Side-chain swaps in an antibody Fv against a bacterial response regulator

The starting design was an antibody Fv that the model could not place on its target with any confidence. The target came from a bacterial response regulator of the type combining a CheY-like receiver domain with a winged-helix DNA-binding domain. All structures and binding changes here were computed, not observed.

Target sequence: MVGTIEIVMRKIAPSGSVSETVLVSLEGVDSQEATHSSDILTFPNLEIRINEQTVYNNNHPVPLTHHEFFTLLYLAQHPCRVLSKEQIYEAVWKENPEHCGAAVANVVYSLRRKIGDGYIETVIGSGYRFVGMGE

Starting design: VH: EVQLVESGGGLVQPGGSLRLSCAASGFTFSSSDMSWVRQAPGKGLEWVSVITDDGTISYADSVKGRFTISRHNSKNTLYLQMNSLRAEDTAVYYCARHPGDRGVWGQGTTVTVSS VL: DIVMTQSPSFLSASVGDRVTITCRASQGDNDNLAWYQQKPGKAPKLLIYAVSRLRSGVPSRFSGSGSGTEFTLTISSLQPEDFATYYCQQDDGYMRMTFGQGTKLEIK

Predicted structure:
């Protein structure tokens, strides 16, 4: 189950003949370490360990509630995408988002207290966006 | 460096009004939640109000209806409008950026409401 | 609102002592608990946030622990500069913060 990814330069002659030169070859795509790496999201001073449901900020564990962890994760899995309060609520609370606004806002408020201001950006009137920069 | 500088304190009679300002620098004010905390002479800390970056506001019950928190993001300034002042509002008023590794407080401005 | 009760309100101790200050919340699952140090005439200074996270520049002799409604600030070996008033602060009341009444730590 070990795969290889290659980046190739493909040269096509006017006659239609094709030659390929391998520029980069990457191995181990289907390894346990590759799978384990995809279960960890890493940003400046922030690490989200999905399978452990734990967060490290500046190399210190940060205790989060269930809703805090999964709100952070949902935003971080869609970096730079604006997610509405309704989208976040439905994804995290798994409920109809009819009365969701305060719940999501309170969770984001709490997250910023715990991990700092620079990761989650408010887009006024639209929702929230993960920017991943910290600081 | 992060700095918060309060101003606008002073002596005022009961029933009067006063407006406090907090000038912020050294951080992105428009992305920060801000609060006012007060401390009566010889007493402990008492939270007064908070305003989030998107303008969501909360007040302590002791000041609700009399105090108004606001912010002007382009001027990097937080405000507290205090109306119907009472003797028990006498305190040092601190402007604070919320906690986290970057939490910071100003040095405070003194409000005295004379009986 | 969440009422924060600190114990003791007053503590007398010697340099080198281990000191423990306890904070109890009236309700809630309080994961945003912070500890502040305040010296006379000065603004409060953040020591610990999110229960156990030490602010940058705060000496490692300070530590925080706890969960739910019971929290502890520990100073493992008191130094002369540690004599101050200490406050816990909770922020789990949907943006309605409360402080404990304070613990004054004096030199014996």
């Amino acid at each position: 189950m070990v795969g290889t990814i290659e980046i190739v330069m493909r040269k096509i002659a006017p006659s239609g003949s094709v030659s390929e030169t391998v520029l980069v070859s990457l191995e181990g795509v289907d390894s346990q370490e590759a799978t384990h790496s995809s279960d960890i999201l890493t940003f400046p001073n922030l690490e989200i360990r999905i399978n452990e449901q734990t967060v490290y900020n500046n190399n210190h564990p940060v205790p989060l509630t269930h809703h805090e962890f999964f709100t952070l994760l949902y935003l971080a899995q869609h970096p730079c995408r604006v997610l509405s309060k309704e989208q976040i609520y439905e994804a995290v609370w798994k409920e109809n988002p009819e009365h969701c606004g305060a719940a999501v806002a309170n969770v984001v408020y709490s997250l910023r207290r715990k991990i700092g201001d620079g990761y989650i950006e408010t887009v006024i009137g639209s929702g929230y966006r993960f920017v991943g920069m910290g600081e | 460096e992060v700095q918060l500088v309060e101003s606008g304190g002073g002596l005022v009679q009961p029933g009067g009004s006063l407006r406090l300002s907090c000038a912020a620098s050294g951080f992105t004010f428009s992305s920060s939640d801000m609060s006012w905390v007060r401390q009566a002479p010889g007493k402990g800390l008492e939270w007064v109000s908070v305003i989030t970056d998107d303008g969501t506001i909360s007040y302590a019950d002791s000041v609700k209806g009399r105090f108004t928190i606001s912010r002007h993001n382009s001027k990097n300034t937080l405000y507290l409008q205090m109306n119907s002042l009472r003797a028990e509002d006498t305190a040092v008023y601190y402007c604070a950026r919320h906690p986290g590794d970057r939490g910071v407080w100003g040095q405070g401005t003194t409000v005295t409401v004379s009986s | 609102d969440i009422v924060m009760t600190q114990s003791p309100s007053f503590l007398s101790a010697s340099v080198g002592d281990r000191v423990t200050i306890t904070c109890r919340a009236s309700q809630g699952d309080n994961d945003n608990l912070a500890w502040y140090q305040q010296k006379p005439g000065k603004a409060p200074k953040l020591l610990i946030y999110a229960v156990s996270r030490l602010r940058s520049g705060v000496p490692s002799r300070f530590s925080g622990s706890g969960s739910g409604t019971e929290f502890t600030l520990t100073i493992s070996s008191l130094q002369p500069e540690d004599f101050a008033t200490y406050y816990c602060q909770q922020d789990d009341g949907y943006m309605r913060m409360t402080f404990g009444q304070g613990t004054k730590l004096e030199i014996k």

Numbering runs sequentially along each chain. Binder residues are marked VH or VL, and unmarked residues belong to the target. Each round was compared with the parent sequence, the best design up to then.

Round 1. VH Gly100→Met/VL Asp31→Glu changed CDR-H3 and CDR-L1, where neither residue had reliable contacts. Under these swaps, predicted affinity moved downward. The pose stayed uncertain and offered no explanation, and both were dropped.

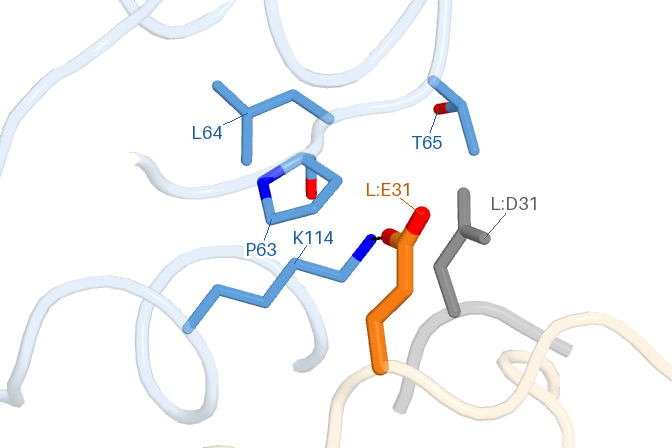
VL Asp31→Glu near target Pro63, Thr65 and Lys114, with the old side chain gray, the new one orange and target residues blue. In every panel, a dashed line is a polar contact in that particular model; the description keeps to bonds found in a majority of the models.

Round 2. VH Ser31→His/VL Arg53→Tyr put rings at two CDR-H1 and CDR-L2 positions without known partners. Modelled binding was essentially unaffected. No dependable pose emerged, and the parent sequence stayed.

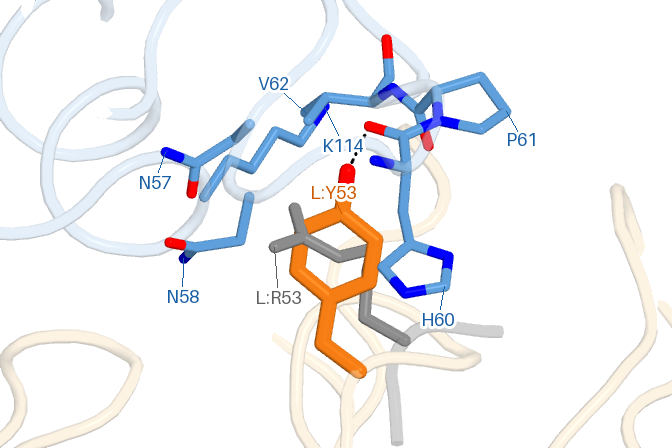
VL Arg53→Tyr near target Asn57, Asn58 and His60.

Round 3. VH Asp33→Glu/VL Tyr94→His altered CDR-H1 and CDR-L3, again with no established contacts. Computed affinity turned out about the same. VH Glu33 lay against Tyr109 and formed a salt bridge with Arg112, while VL His94 grazed Asn106. An acid seemed to suit this basic helix, but the pair was not kept.

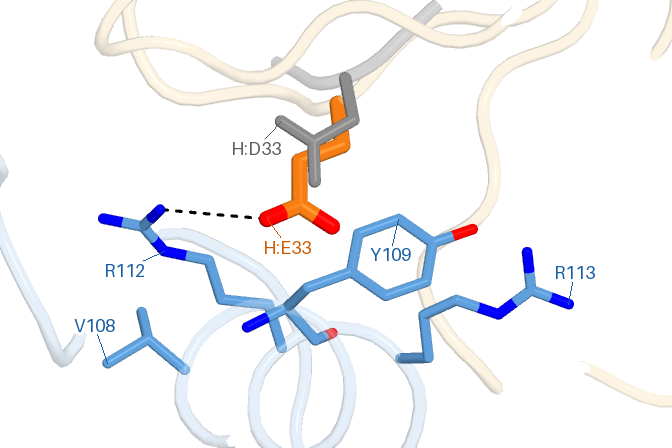
VH Asp33→Glu near target Tyr109, Arg112 and Arg113.

Round 4. VH Asp53→Tyr replaced a CDR-H2 acid whose partners were still unknown. There was reason to expect weaker binding, and the swap was dropped. With the pose unresolved, no contact explained the loss.

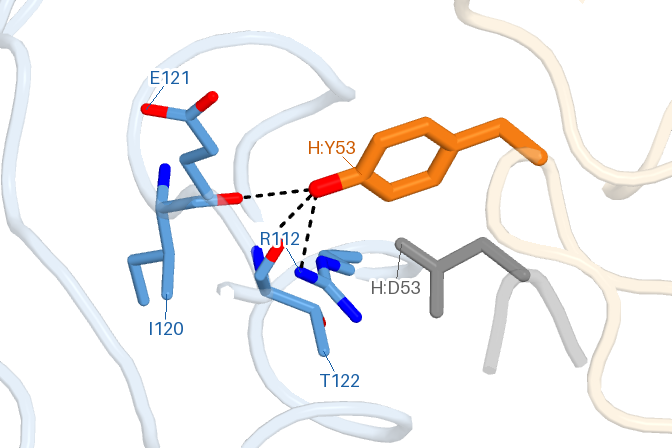
VH Asp53→Tyr near target Arg112 and Thr122.

Round 5. VH Asp53→Glu/VH Gly100→Arg lengthened that acid and added a large basic side chain to CDR-H3, neither position yet having a defined contact. With these swaps, predicted binding weakened. The Fv remained unplaced, neither swap could be singled out, and both were discarded.

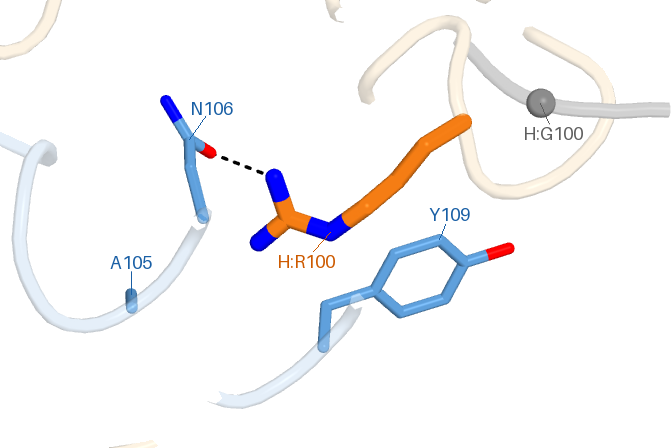
VH Gly100→Arg near target Ala105, Asn106 and Tyr109, with the old binder laid onto the new pose.

Round 6. VH Pro99→Val replaced a CDR-H3 proline with no assignable contacts. Carrying it, the Fv was predicted to be a stronger binder, and it became the parent sequence. A credible pose appeared, with VH Val99 resting on the target loop at Gly116 and Asp117. Proline restricts the backbone and lacks an amide hydrogen, so removing it may have let CDR-H3 settle.

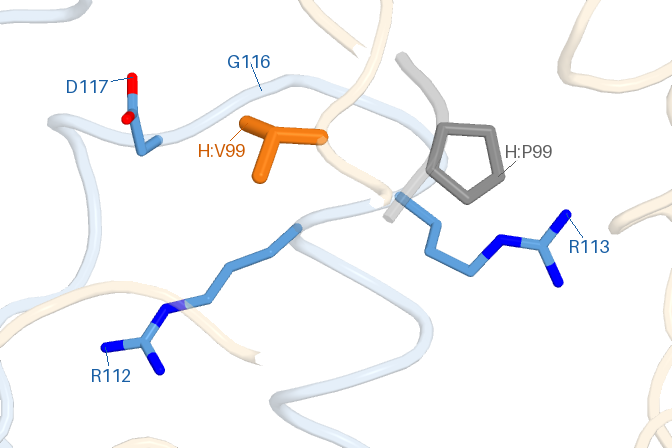
VH Pro99→Val near target Gly116 and Asp117, with the old binder laid onto the new pose.

Round 7. VL Asp31→Gly/VL Arg53→Asn removed an acid lying against Pro63 and shortened an arginine that touched His60 and hydrogen-bonded to the side chain and backbone of Asn57. Computed affinity moved upward, and both swaps were carried forward. VL Gly31 only brushed Pro63 and Lys114, while VL Asn53 kept the backbone bond and the His60 contact.

Nearby, VL Tyr49 gained hydrogen bonds to Asn57 and Asn58, and VH Arg97 paired with Glu135, although a few other VH contacts went. A shorter neutral residue may have let VL sit better on this loop, but the round did not separate the swaps.

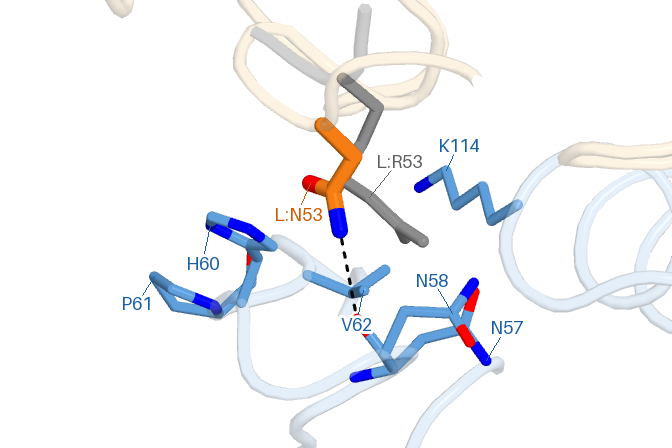
VL Arg53→Asn near target Asn57, Asn58 and His60.

Round 8. VL Asp91→Phe/VL Tyr94→His changed two CDR-L3 residues, an acid salt-bridged to Arg113 and a tyrosine that skimmed Asn106. Modelled binding was better, and this became the parent sequence. VL Phe91 lay against Arg113, and VL His94 still only skimmed Asn106. VH Asp33 shifted its salt bridge from Arg112 to Arg113, VH His98 bonded to Arg113 through its backbone, and VH Asp54 lost a salt bridge to Lys85.

Arginine stacks well on aromatic rings, so Arg113 plausibly benefited from having both a ring and an acid beside it. Neither swap was tested alone, however.

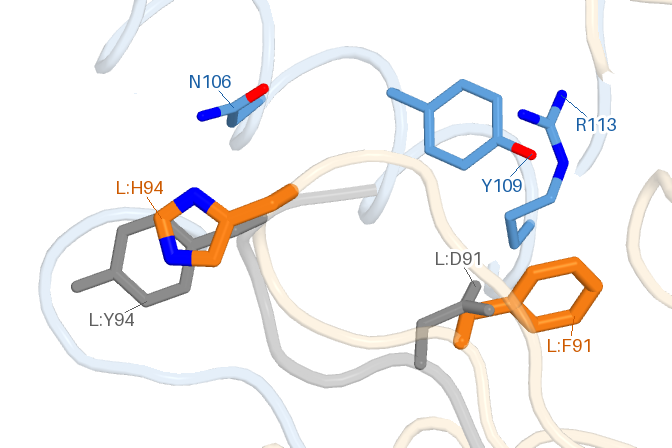
VL Asp91→Phe/VL Tyr94→His near target Asn106, Tyr109 and Arg113.

Round 9. VH Asp53→Tyr was tried again, now that the aspartate had a salt bridge to Arg112 and a hydrogen bond to Thr122. Predicted affinity turned out far lower, and the swap was rejected. The tyrosine touched and hydrogen-bonded to both residues, but the charge pair was gone, as was the bond from VH Ser32 to Asp117. As round 4 had suggested, a bulky neutral ring seemed a poor substitute for this compact acid.

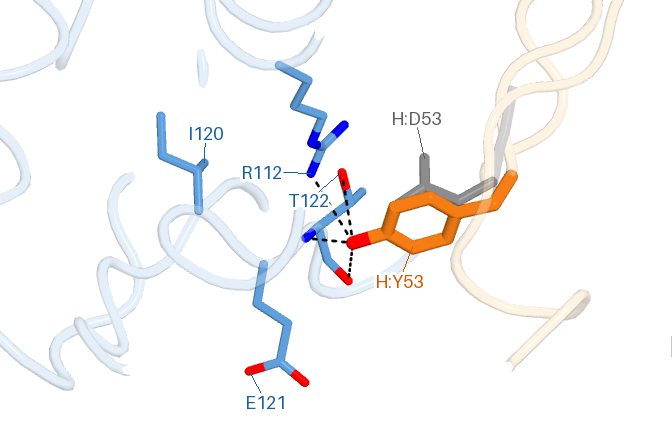
VH Asp53→Tyr near target Arg112, Glu121 and Thr122.

Round 10. VL Gly31→Asp restored the original residue where glycine had only brushed Pro63 and Lys114. There was reason to expect stronger binding, and the swap was retained. The aspartate lay against Pro63 again, and VL Asn30 took over a hydrogen bond to Ser110 from VL Asn32, while VH Arg102 lost one to the Glu135 backbone. A side chain here probably filled space and steadied CDR-L1. In hindsight, VL Asn53 was the likelier source of the gain in round 7.

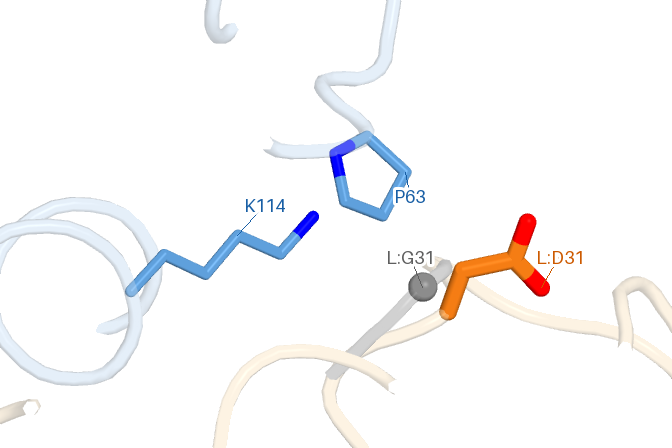
VL Gly31→Asp near target Pro63 and Lys114.

Round 11. VH Val99→Ala trimmed a side chain resting on Asp117. Computed binding held roughly steady, so valine stayed. Alanine made only glancing contact with Arg112, Arg113, Gly116 and Asp117, and VH Arg102 regained its bond to the Glu135 backbone. This suggested that round 6 owed more to losing proline than to valine's bulk.

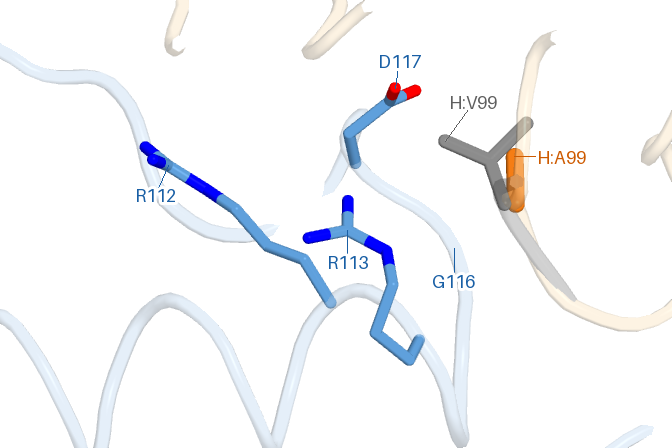
VH Val99→Ala near target Arg113, Gly116 and Asp117.

Round 12. VH Gly100→Tyr/VL Gly93→Glu replaced two glycines whose backbones hydrogen-bonded to the Arg113 backbone and to Asn106, respectively. Carrying both, the Fv was predicted to be a much weaker binder and was set aside. VL Glu93 kept its bond. VH Tyr100 reached Asn58 and lay along Lys114, Ile115 and Gly116, but lost the backbone bond to Arg113. VH Ser32, VH Asp33 and VL Asn30 also lost contacts, though CDR-H2 gained some.

The ring may have pushed CDR-H3 off the helix end. All three replacements of VH Gly100 came in losing designs, but always alongside another swap.

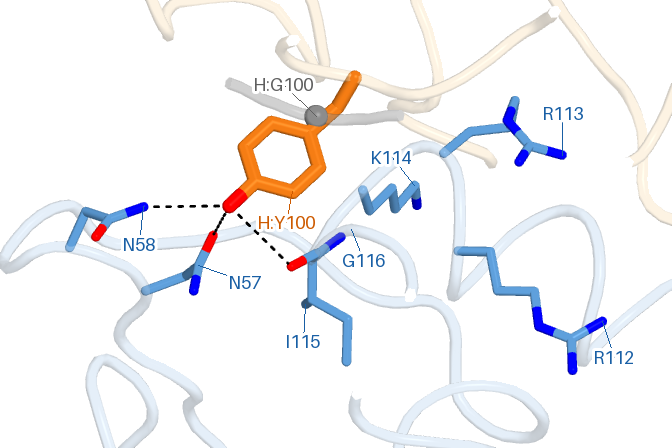
VH Gly100→Tyr near target Asn58, Arg113, Lys114 and Gly116.

Round 13. VH Asp33→Tyr replaced the acid that lay against Tyr109 and Arg113 and formed a salt bridge with the latter. Modelled affinity moved sharply downward, and the swap was dropped. The Fv no longer had a reliable pose. Since glutamate had been tolerated in round 3, lost charge, the ring's bulk or both were the likely cause.

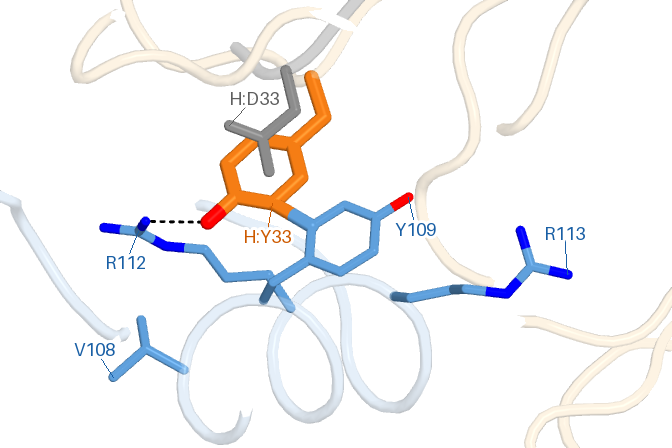
VH Asp33→Tyr near target Tyr109, Arg112 and Arg113.

Round 14. VL Met95→Ser shortened a CDR-L3 side chain lying across Ala105 and Tyr109. Predicted binding was worse, so methionine stayed. Serine still touched Tyr109 and hydrogen-bonded to Asn106, and VL Asn32 gained a bond to Ser110, but the Ala105 contact was lost. The polar bonds apparently did not make up for the lost nonpolar cover.

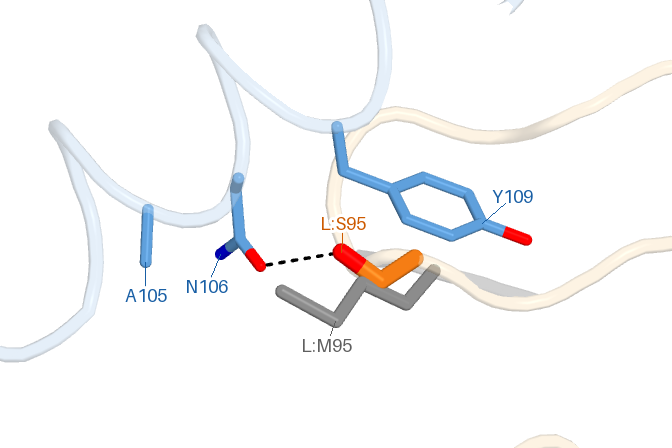
VL Met95→Ser near target Ala105, Asn106 and Tyr109.

The best design overall came from round 10 and differed from the start by VH Pro99→Val/VL Arg53→Asn/VL Asp91→Phe/VL Tyr94→His. It had a confidently modelled interface and was predicted to bind far better than the starting Fv.

Final design: VH: EVQLVESGGGLVQPGGSLRLSCAASGFTFSSSDMSWVRQAPGKGLEWVSVITDDGTISYADSVKGRFTISRHNSKNTLYLQMNSLRAEDTAVYYCARHVGDRGVWGQGTTVTVSS VL: DIVMTQSPSFLSASVGDRVTITCRASQGDNDNLAWYQQKPGKAPKLLIYAVSNLRSGVPSRFSGSGSGTEFTLTISSLQPEDFATYYCQQFDGHMRMTFGQGTKLEIK

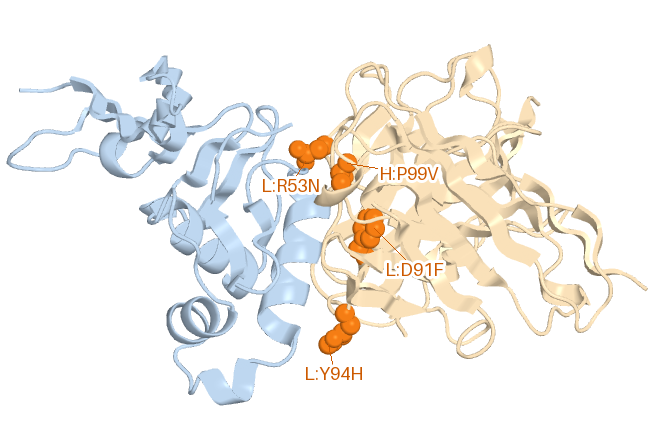
The final complex, with the target pale blue, the binder pale orange and side chains that differ from the start as orange spheres.

The predictions favored a binder centred on the target helix from Ala105 to Lys114. Its arginines were best met by compact acids, VH Asp53 for Arg112 and VH Asp33 for Arg113, with the ring of VL Phe91 also against Arg113. Ala105 and Tyr109 favored nonpolar cover from VL Met95, with VH Val50 also on Tyr109. At the helix end, the model favored a small non-proline residue at VH 99 and, less certainly, glycine at VH 100, bonded to the Arg113 backbone.

Around that core, VH Arg97 and VH Arg102 met the acidic patch of Asp117 and Glu135. VL Asn30 and VL Asn32 bonded to Ser110, VL Asp31 lay on Pro63, and neutral polar groups at VL Tyr49 and VL Asn53 suited the Asn57–His60 stretch. The predictions argued against tyrosine in place of either VH acid, glycine at VL 31, serine at VL 95 and probably bulk at VH 100, even where a substitute made new hydrogen bonds.